The target is a DUF2808 domain-containing protein from Cyanophyceae, possibly just one domain of it.

Target sequence: MGIGLSAFALIPTSLGAVQLRDGKTYFVQLPMLLGAETTRNSVYVSGATYYFAISLPANMGEPLQKIEISQTEGFETIGFIGDRTVTYLQTEAGRSEVRSKTEITRKEGSDRPTISVSFDSPLPADSQGKLIIGLRPVHNPRYDGVYLFGVTASPQGDRPNSQFLGYGRLSFYSSFH

Starting minibinder sequence: QDLERMSKEEIEQYFLNEFRRLLQENGFSPEEVRQLNALYNAAMEEGSKDRDELLRRMEALMKYFEAFARLRQ

Here is the predicted structure of the unmutated complex.
């Protein structure tokens, strides 16, 4: 940690970057999307749960307030049952339920919903662990193939900078033999 | 992996991983992270419609970030 950092840290080749102050809240270390899994991968069946696993670093810098999950690819839009979302944090000490509220919304210009999972209490910035979000589809899609879900995390604050974490990938299969 | 053959979504994931690694390896202050993240988000937004534009912008940006990290040492 250098005493000269404030004097010369941003001697710039691009002045715009040095002078930005936007008042937004940012993660200092980013959560990591580990992937997505389904409990049932046959087309059209009901009763599946889609689990998204997110690794939380020990020094996020800000508490984690919200995860948003949006389908971005797939032949069919998958519908979800918002009030059956389950959320828990898994650590070396064990698993604990995380209290949350789920809202399903549609953004202007899109017919695909966004599932927003907001935590009743933001997860502390030092929550080192694996966050598990289980979404309940109404049923699996009718058409086999690959379905992609974009995942975004938001820190606590009035003006959070939402951070894209990557895509969760689910594959569904027709099996009729 | 060969960046020239990646889809736009694969490019997004690749540079997200590179940005995460940069933050992990360099111990940037919260204000430095705010500045880096603002540039990262702008480049992702400006390249969001075109794979080749996204690749070009993100490659240039990561070179800039690497230079910035070296100068702060």

Nothing here was measured: all structures and effects on binding are computed predictions.

## Candidate 1

Problem: Binder Glu9, in helix 1, lies against target Tyr167 near the like-charged Glu73. Binder Arg34, in helix 2, rests on target Tyr26. What follows from Glu9 to Asp with Arg34 to Tyr?

Solution: Predicted affinity decreases sharply. No reliable pose emerges, so neither substitution can be singled out. The starting design remains the reference, the best design so far.

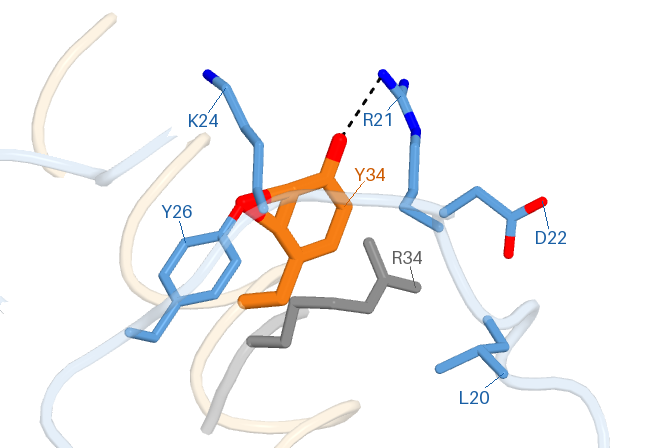
Arg34 to Tyr near target Tyr26, with the old side chain gray, the new one orange and target residues blue. Here and below, any dashes link polar atoms that lie close in one sampled model; some don't hold up in repeat predictions, and the text doesn't count them.

## Candidate 2

Problem: In binder helix 2, Leu39 has no steady target contact and Tyr40 grazes target Gln163. How does Leu39 to Met with Tyr40 to Phe fare?

Solution: Predicted binding is improved, and this becomes the reference. Neither new residue touches the target consistently, but binder Asn41 gains a hydrogen bond to the target's Ser162 backbone. The pair may help indirectly by settling the helix.

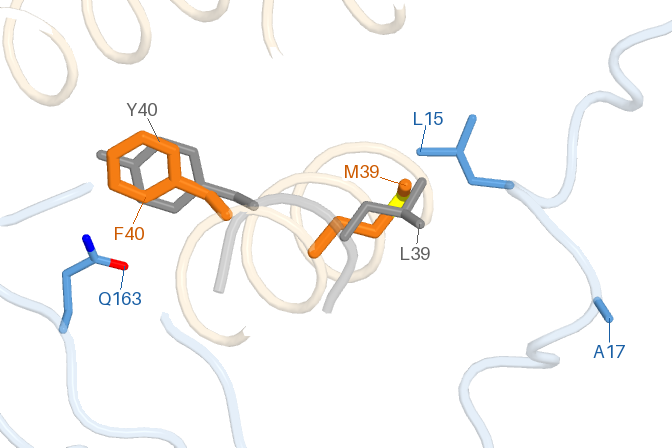
Leu39 to Met and Tyr40 to Phe, with target Leu15, Ala17 and Gln163.

## Candidate 3

Problem: Binder Ala38, in helix 2, sits against target Tyr26. What does Ala38 to Met do?

Solution: The candidate is predicted to bind much worse. Met reaches target Asp22 as well as Tyr26, but the binder shifts, and its Asn37 and Asn41 lose hydrogen bonds to the target backbone. The space probably suits only a small residue.

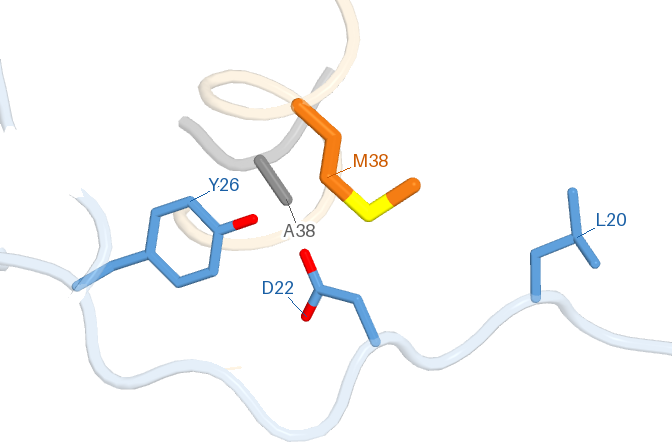
Ala38 to Met, with target Leu20, Asp22 and Tyr26.

## Candidate 4

Problem: Binder Gln35, in helix 2, leans on target Leu20. What is the effect of Gln35 to Ala?

Solution: Predicted affinity increases, and the reference now includes Ala35. It only brushes Leu20, and binder Asn41 loses its bond to target Ser162, so contacts do not explain the gain. Alanine may stabilize the helix or remove a polar group from a greasy spot.

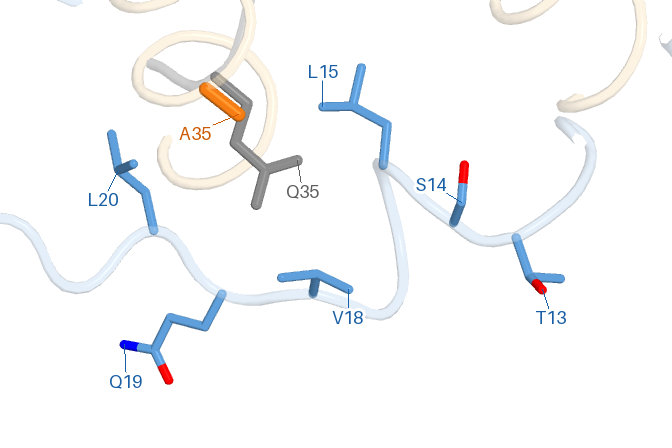
Gln35 to Ala, with target Leu15, Val18, Gln19 and Leu20.

## Candidate 5

Problem: Binder Glu32, in helix 2, skims target Gly16, while Lys63, in helix 3, has no steady target contact. What about Glu32 to Tyr with Lys63 to Tyr?

Solution: Predicted binding is greatly reduced. Tyr32 meets target Leu15 and Val18, Tyr63 finds no steady partner, and binder Glu12 leaves target Phe164. The added bulk may unseat the binder, though either substitution could be responsible.

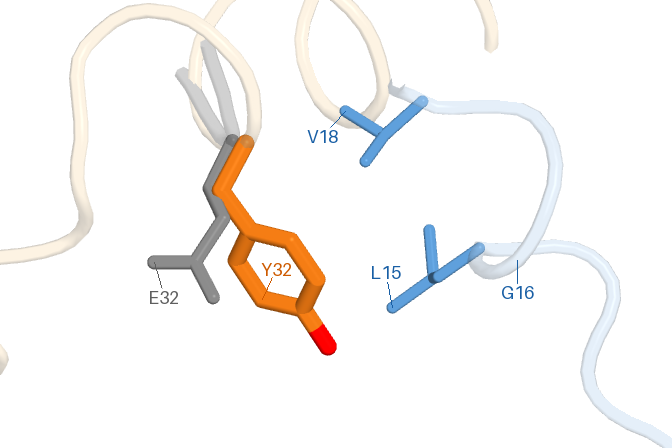
Glu32 to Tyr, with target Leu15, Gly16 and Val18.

## Candidate 6

Problem: Binder Arg34 rests on target Tyr26. How does Arg34 to Tyr fare alone?

Solution: It is predicted to bind far worse. Tyr34 touches target Tyr26, Phe27 and Val28 and hydrogen-bonds to Glu62, but the binder moves, losing contacts with target Phe164 and Gln19. The rigid ring seems to gain local contacts at the expense of overall fit, which may also account for candidate 1.

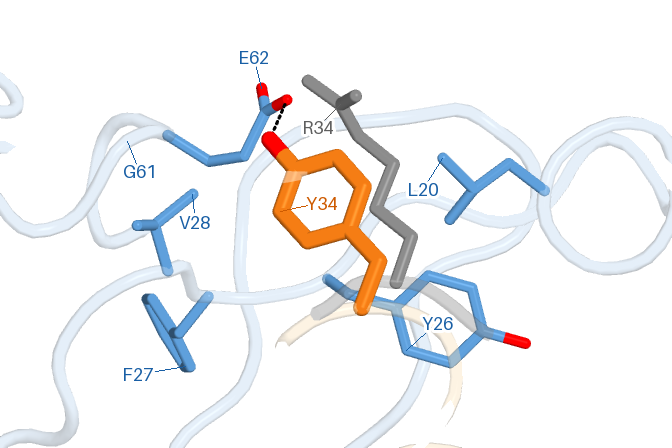
Arg34 to Tyr, with target Tyr26, Phe27, Val28 and Glu62.

## Candidate 7

Problem: Binder Glu31, in helix 2, lies against target Gln19, and binder Lys63 has no steady partner. What comes of Glu31 to Trp with Lys63 to Met?

Solution: Predicted affinity decreases steeply, although binder Asn41 regains its bond to target Ser162. Trp31 merely grazes target Gly16, Gln19 and Leu20, and Met63 makes no lasting contact. Both swaps trade charge for poorly buried hydrophobic surface, a possible cost.

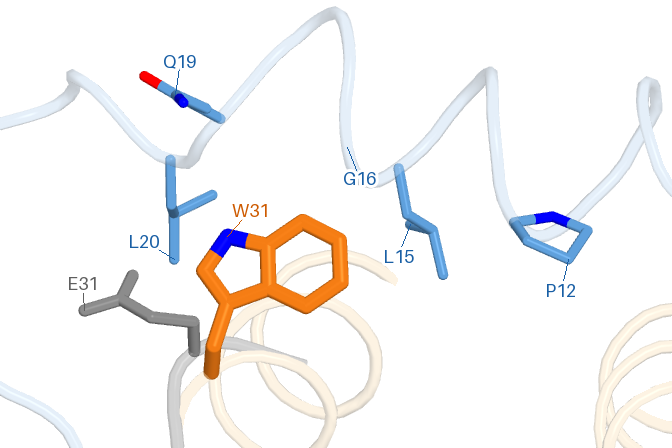
Glu31 to Trp, with target Gly16, Gln19 and Leu20.

## Candidate 8

Problem: Binder Asn41, in helix 2, hydrogen-bonds to target Asn161. What happens with Asn41 to Asp?

Solution: Predicted binding is strongly reduced. Asp loses the bond and only skims target Asn161, Ser162 and Gln163. The binder shifts, giving up contacts with target Phe164 and Gln19. A charged side chain that cannot donate a hydrogen bond probably suits this site poorly.

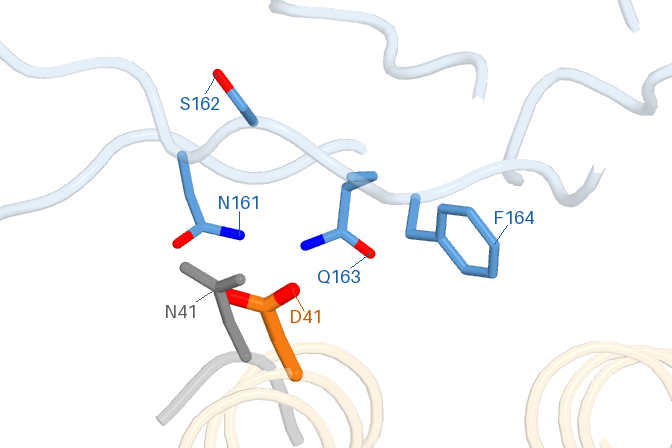
Asn41 to Asp, with target Asn161 through Phe164.

## Candidate 9

Problem: Binder Leu71, in helix 3, makes no steady target contact. Does Leu71 to Met matter?

Solution: Predicted binding is essentially unchanged, and the reference stays. Met also lacks a steady partner, and binder Tyr64 loses contact with target Ile11. This position appears peripheral.

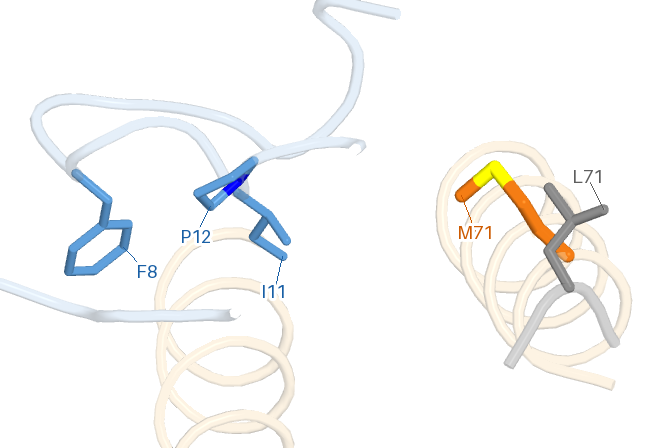
Leu71 to Met, with target Phe8, Ile11 and Pro12.

## Candidate 10

Problem: The reference has binder Asn41 hydrogen-bonded to target Asn161. What does Asn41 to Ser do?

Solution: The candidate is predicted to bind better and becomes the reference. Ser keeps the bond, and binder Arg20 gains contact with target Leu30. Like Asn and unlike Asp, Ser is neutral and can donate a hydrogen bond, and its smaller size may allow a closer fit.

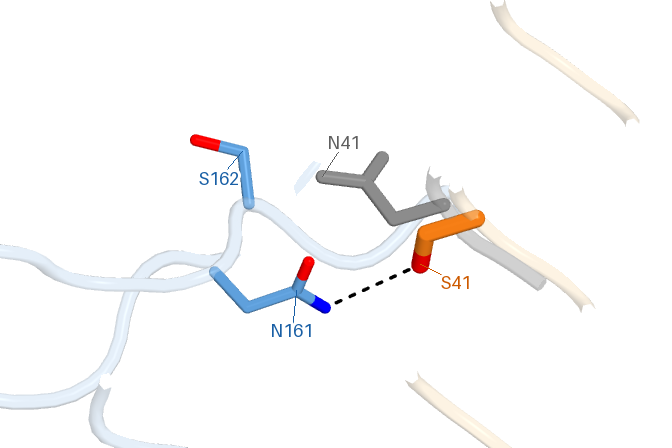
Asn41 to Ser, with target Asn161 and Ser162.

## Candidate 11

Problem: Binder Phe19, in helix 1, presses against target Leu30. How does Phe19 to His compare?

Solution: Predicted affinity decreases greatly. His hardly reaches Leu30. Binder Tyr64 gains target Pro12, but binder Leu23 loses Leu30 and binder Asn37 loses target Tyr26 and Gln163. The smaller, more polar ring probably weakens a hydrophobic cluster that positions both helices.

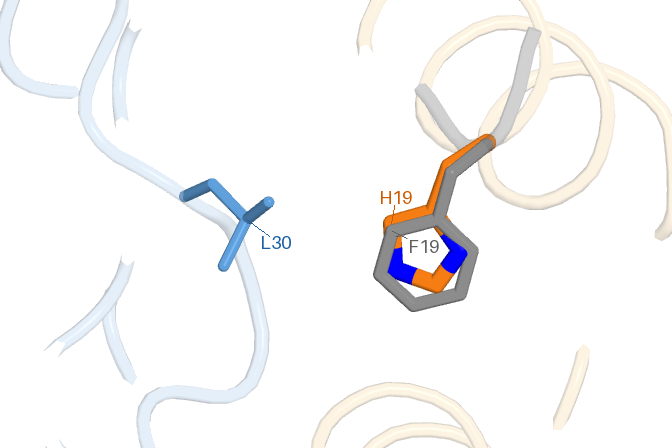
Phe19 to His, with target Leu30.

## Candidate 12

Problem: Binder Phe68, in helix 3, brushes target Pro12. What is the result of Phe68 to Tyr?

Solution: Predicted affinity holds about level, so Phe stays. Tyr settles against target Leu15 while binder Glu32 leaves target Val18, perhaps an even trade.

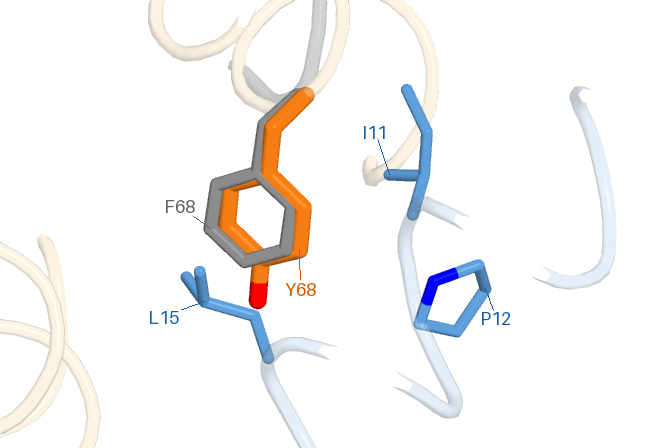
Phe68 to Tyr, with target Ile11, Pro12 and Leu15.

## Candidate 13

Problem: Binder Glu12, in helix 1, touches target Phe164 and Tyr167 and hydrogen-bonds to the latter. What follows from Glu12 to Lys?

Solution: Predicted binding is reduced. Lys keeps only Phe164, and the pose changes. Binder Gln13 picks up Tyr167, but binder Arg20 and Glu32 lose target Leu30 and Val18, respectively. Lys cannot accept a hydrogen bond as Glu does, which likely loosens this anchor.

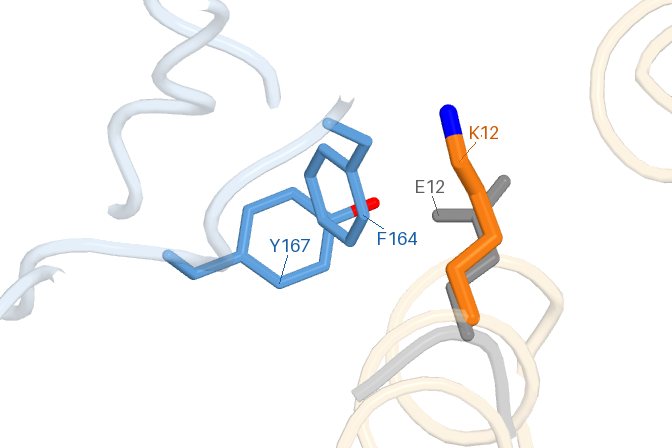
Glu12 to Lys, with target Phe164 and Tyr167.

## Candidate 14

Problem: Binder Lys63 has no steady target contact. What does Lys63 to Arg do?

Solution: The candidate is predicted to bind about as well, and Lys is retained. Arg finds no steady partner either, and binder Arg20 slips off target Leu30. Keeping the charge at a peripheral site plausibly changes little.

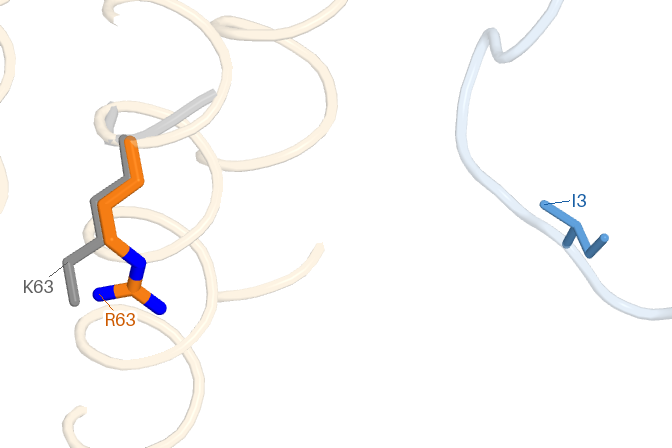
Lys63 to Arg, with target Ile3.

## Candidate 15

Problem: Binder Val33, in helix 2, sits on target Val28. How does Val33 to Met fare?

Solution: Predicted binding is roughly unchanged, so Val stays. Met keeps Val28, but the binder shifts. Its Arg34 gains a salt bridge to target Glu62 and hydrogen bonds to the Tyr26 and Gly61 backbones, while its Phe19 and Arg20 lose target Leu30. Gains and losses appear to cancel.

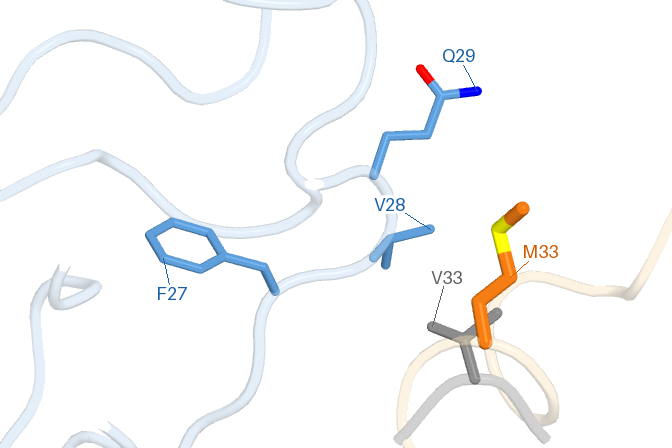
Val33 to Met, with target Phe27, Val28 and Gln29.

## Candidate 16

Problem: Binder Glu9 touches target Leu148, Tyr167 and the like-charged Glu73, while binder Lys63 lacks a steady partner. What comes of Glu9 to Pro with Lys63 to Ala?

Solution: Predicted affinity decreases. Pro removes the charge repulsion and keeps Glu73 and Tyr167 but loses Leu148, and Ala63 makes no steady contact. Lost packing or proline's effect on the helix may be responsible, but the two substitutions cannot be separated.

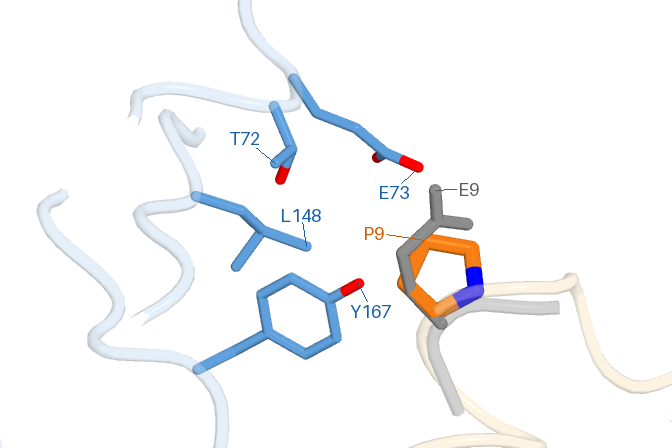
Glu9 to Pro, with target Glu73, Leu148 and Tyr167.

## What the target favors

Candidate 10 is the best overall and is predicted to bind far better than the start. It carries Gln35 to Ala, Leu39 to Met, Tyr40 to Phe and Asn41 to Ser.

Final sequence: QDLERMSKEEIEQYFLNEFRRLLQENGFSPEEVRALNAMFSAAMEEGSKDRDELLRRMEALMKYFEAFARLRQ

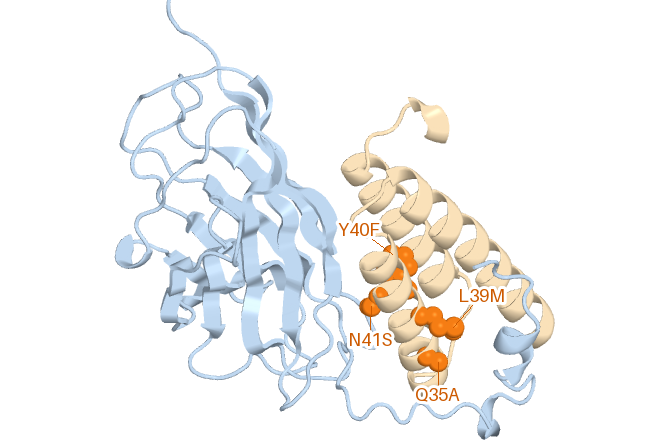
The final complex, with the target pale blue, the binder pale orange and the substituted side chains as orange spheres.

In binder helix 1, the predictions favor hydrophobic Phe19 and Leu23 on target Leu30, Leu16 on target Phe164 and Leu165, and a hydrogen-bond acceptor at position 12 for target Tyr167. Binder Arg20 adds bonds to the target's Leu30 and Pro31 backbone.

In helix 2, they favor small residues at 35 and 38, flexible Arg34 on target Tyr26, a hydrophobic residue at 33 on target Val28, and neutral polar Asn37 and Ser41 for target Gln163 and Asn161. Binder Met39, Leu61 and Tyr64 cover target Phe8 in the final model, while conservative swaps at 63, 68 and 71 make little difference.

The predictions argue against His19, Lys12, Asp41, Tyr34 and Met38 in the binder and, less certainly, against Pro9 or aromatics at 31 and 32. Extra local contacts are not favored when they cost the overall fit.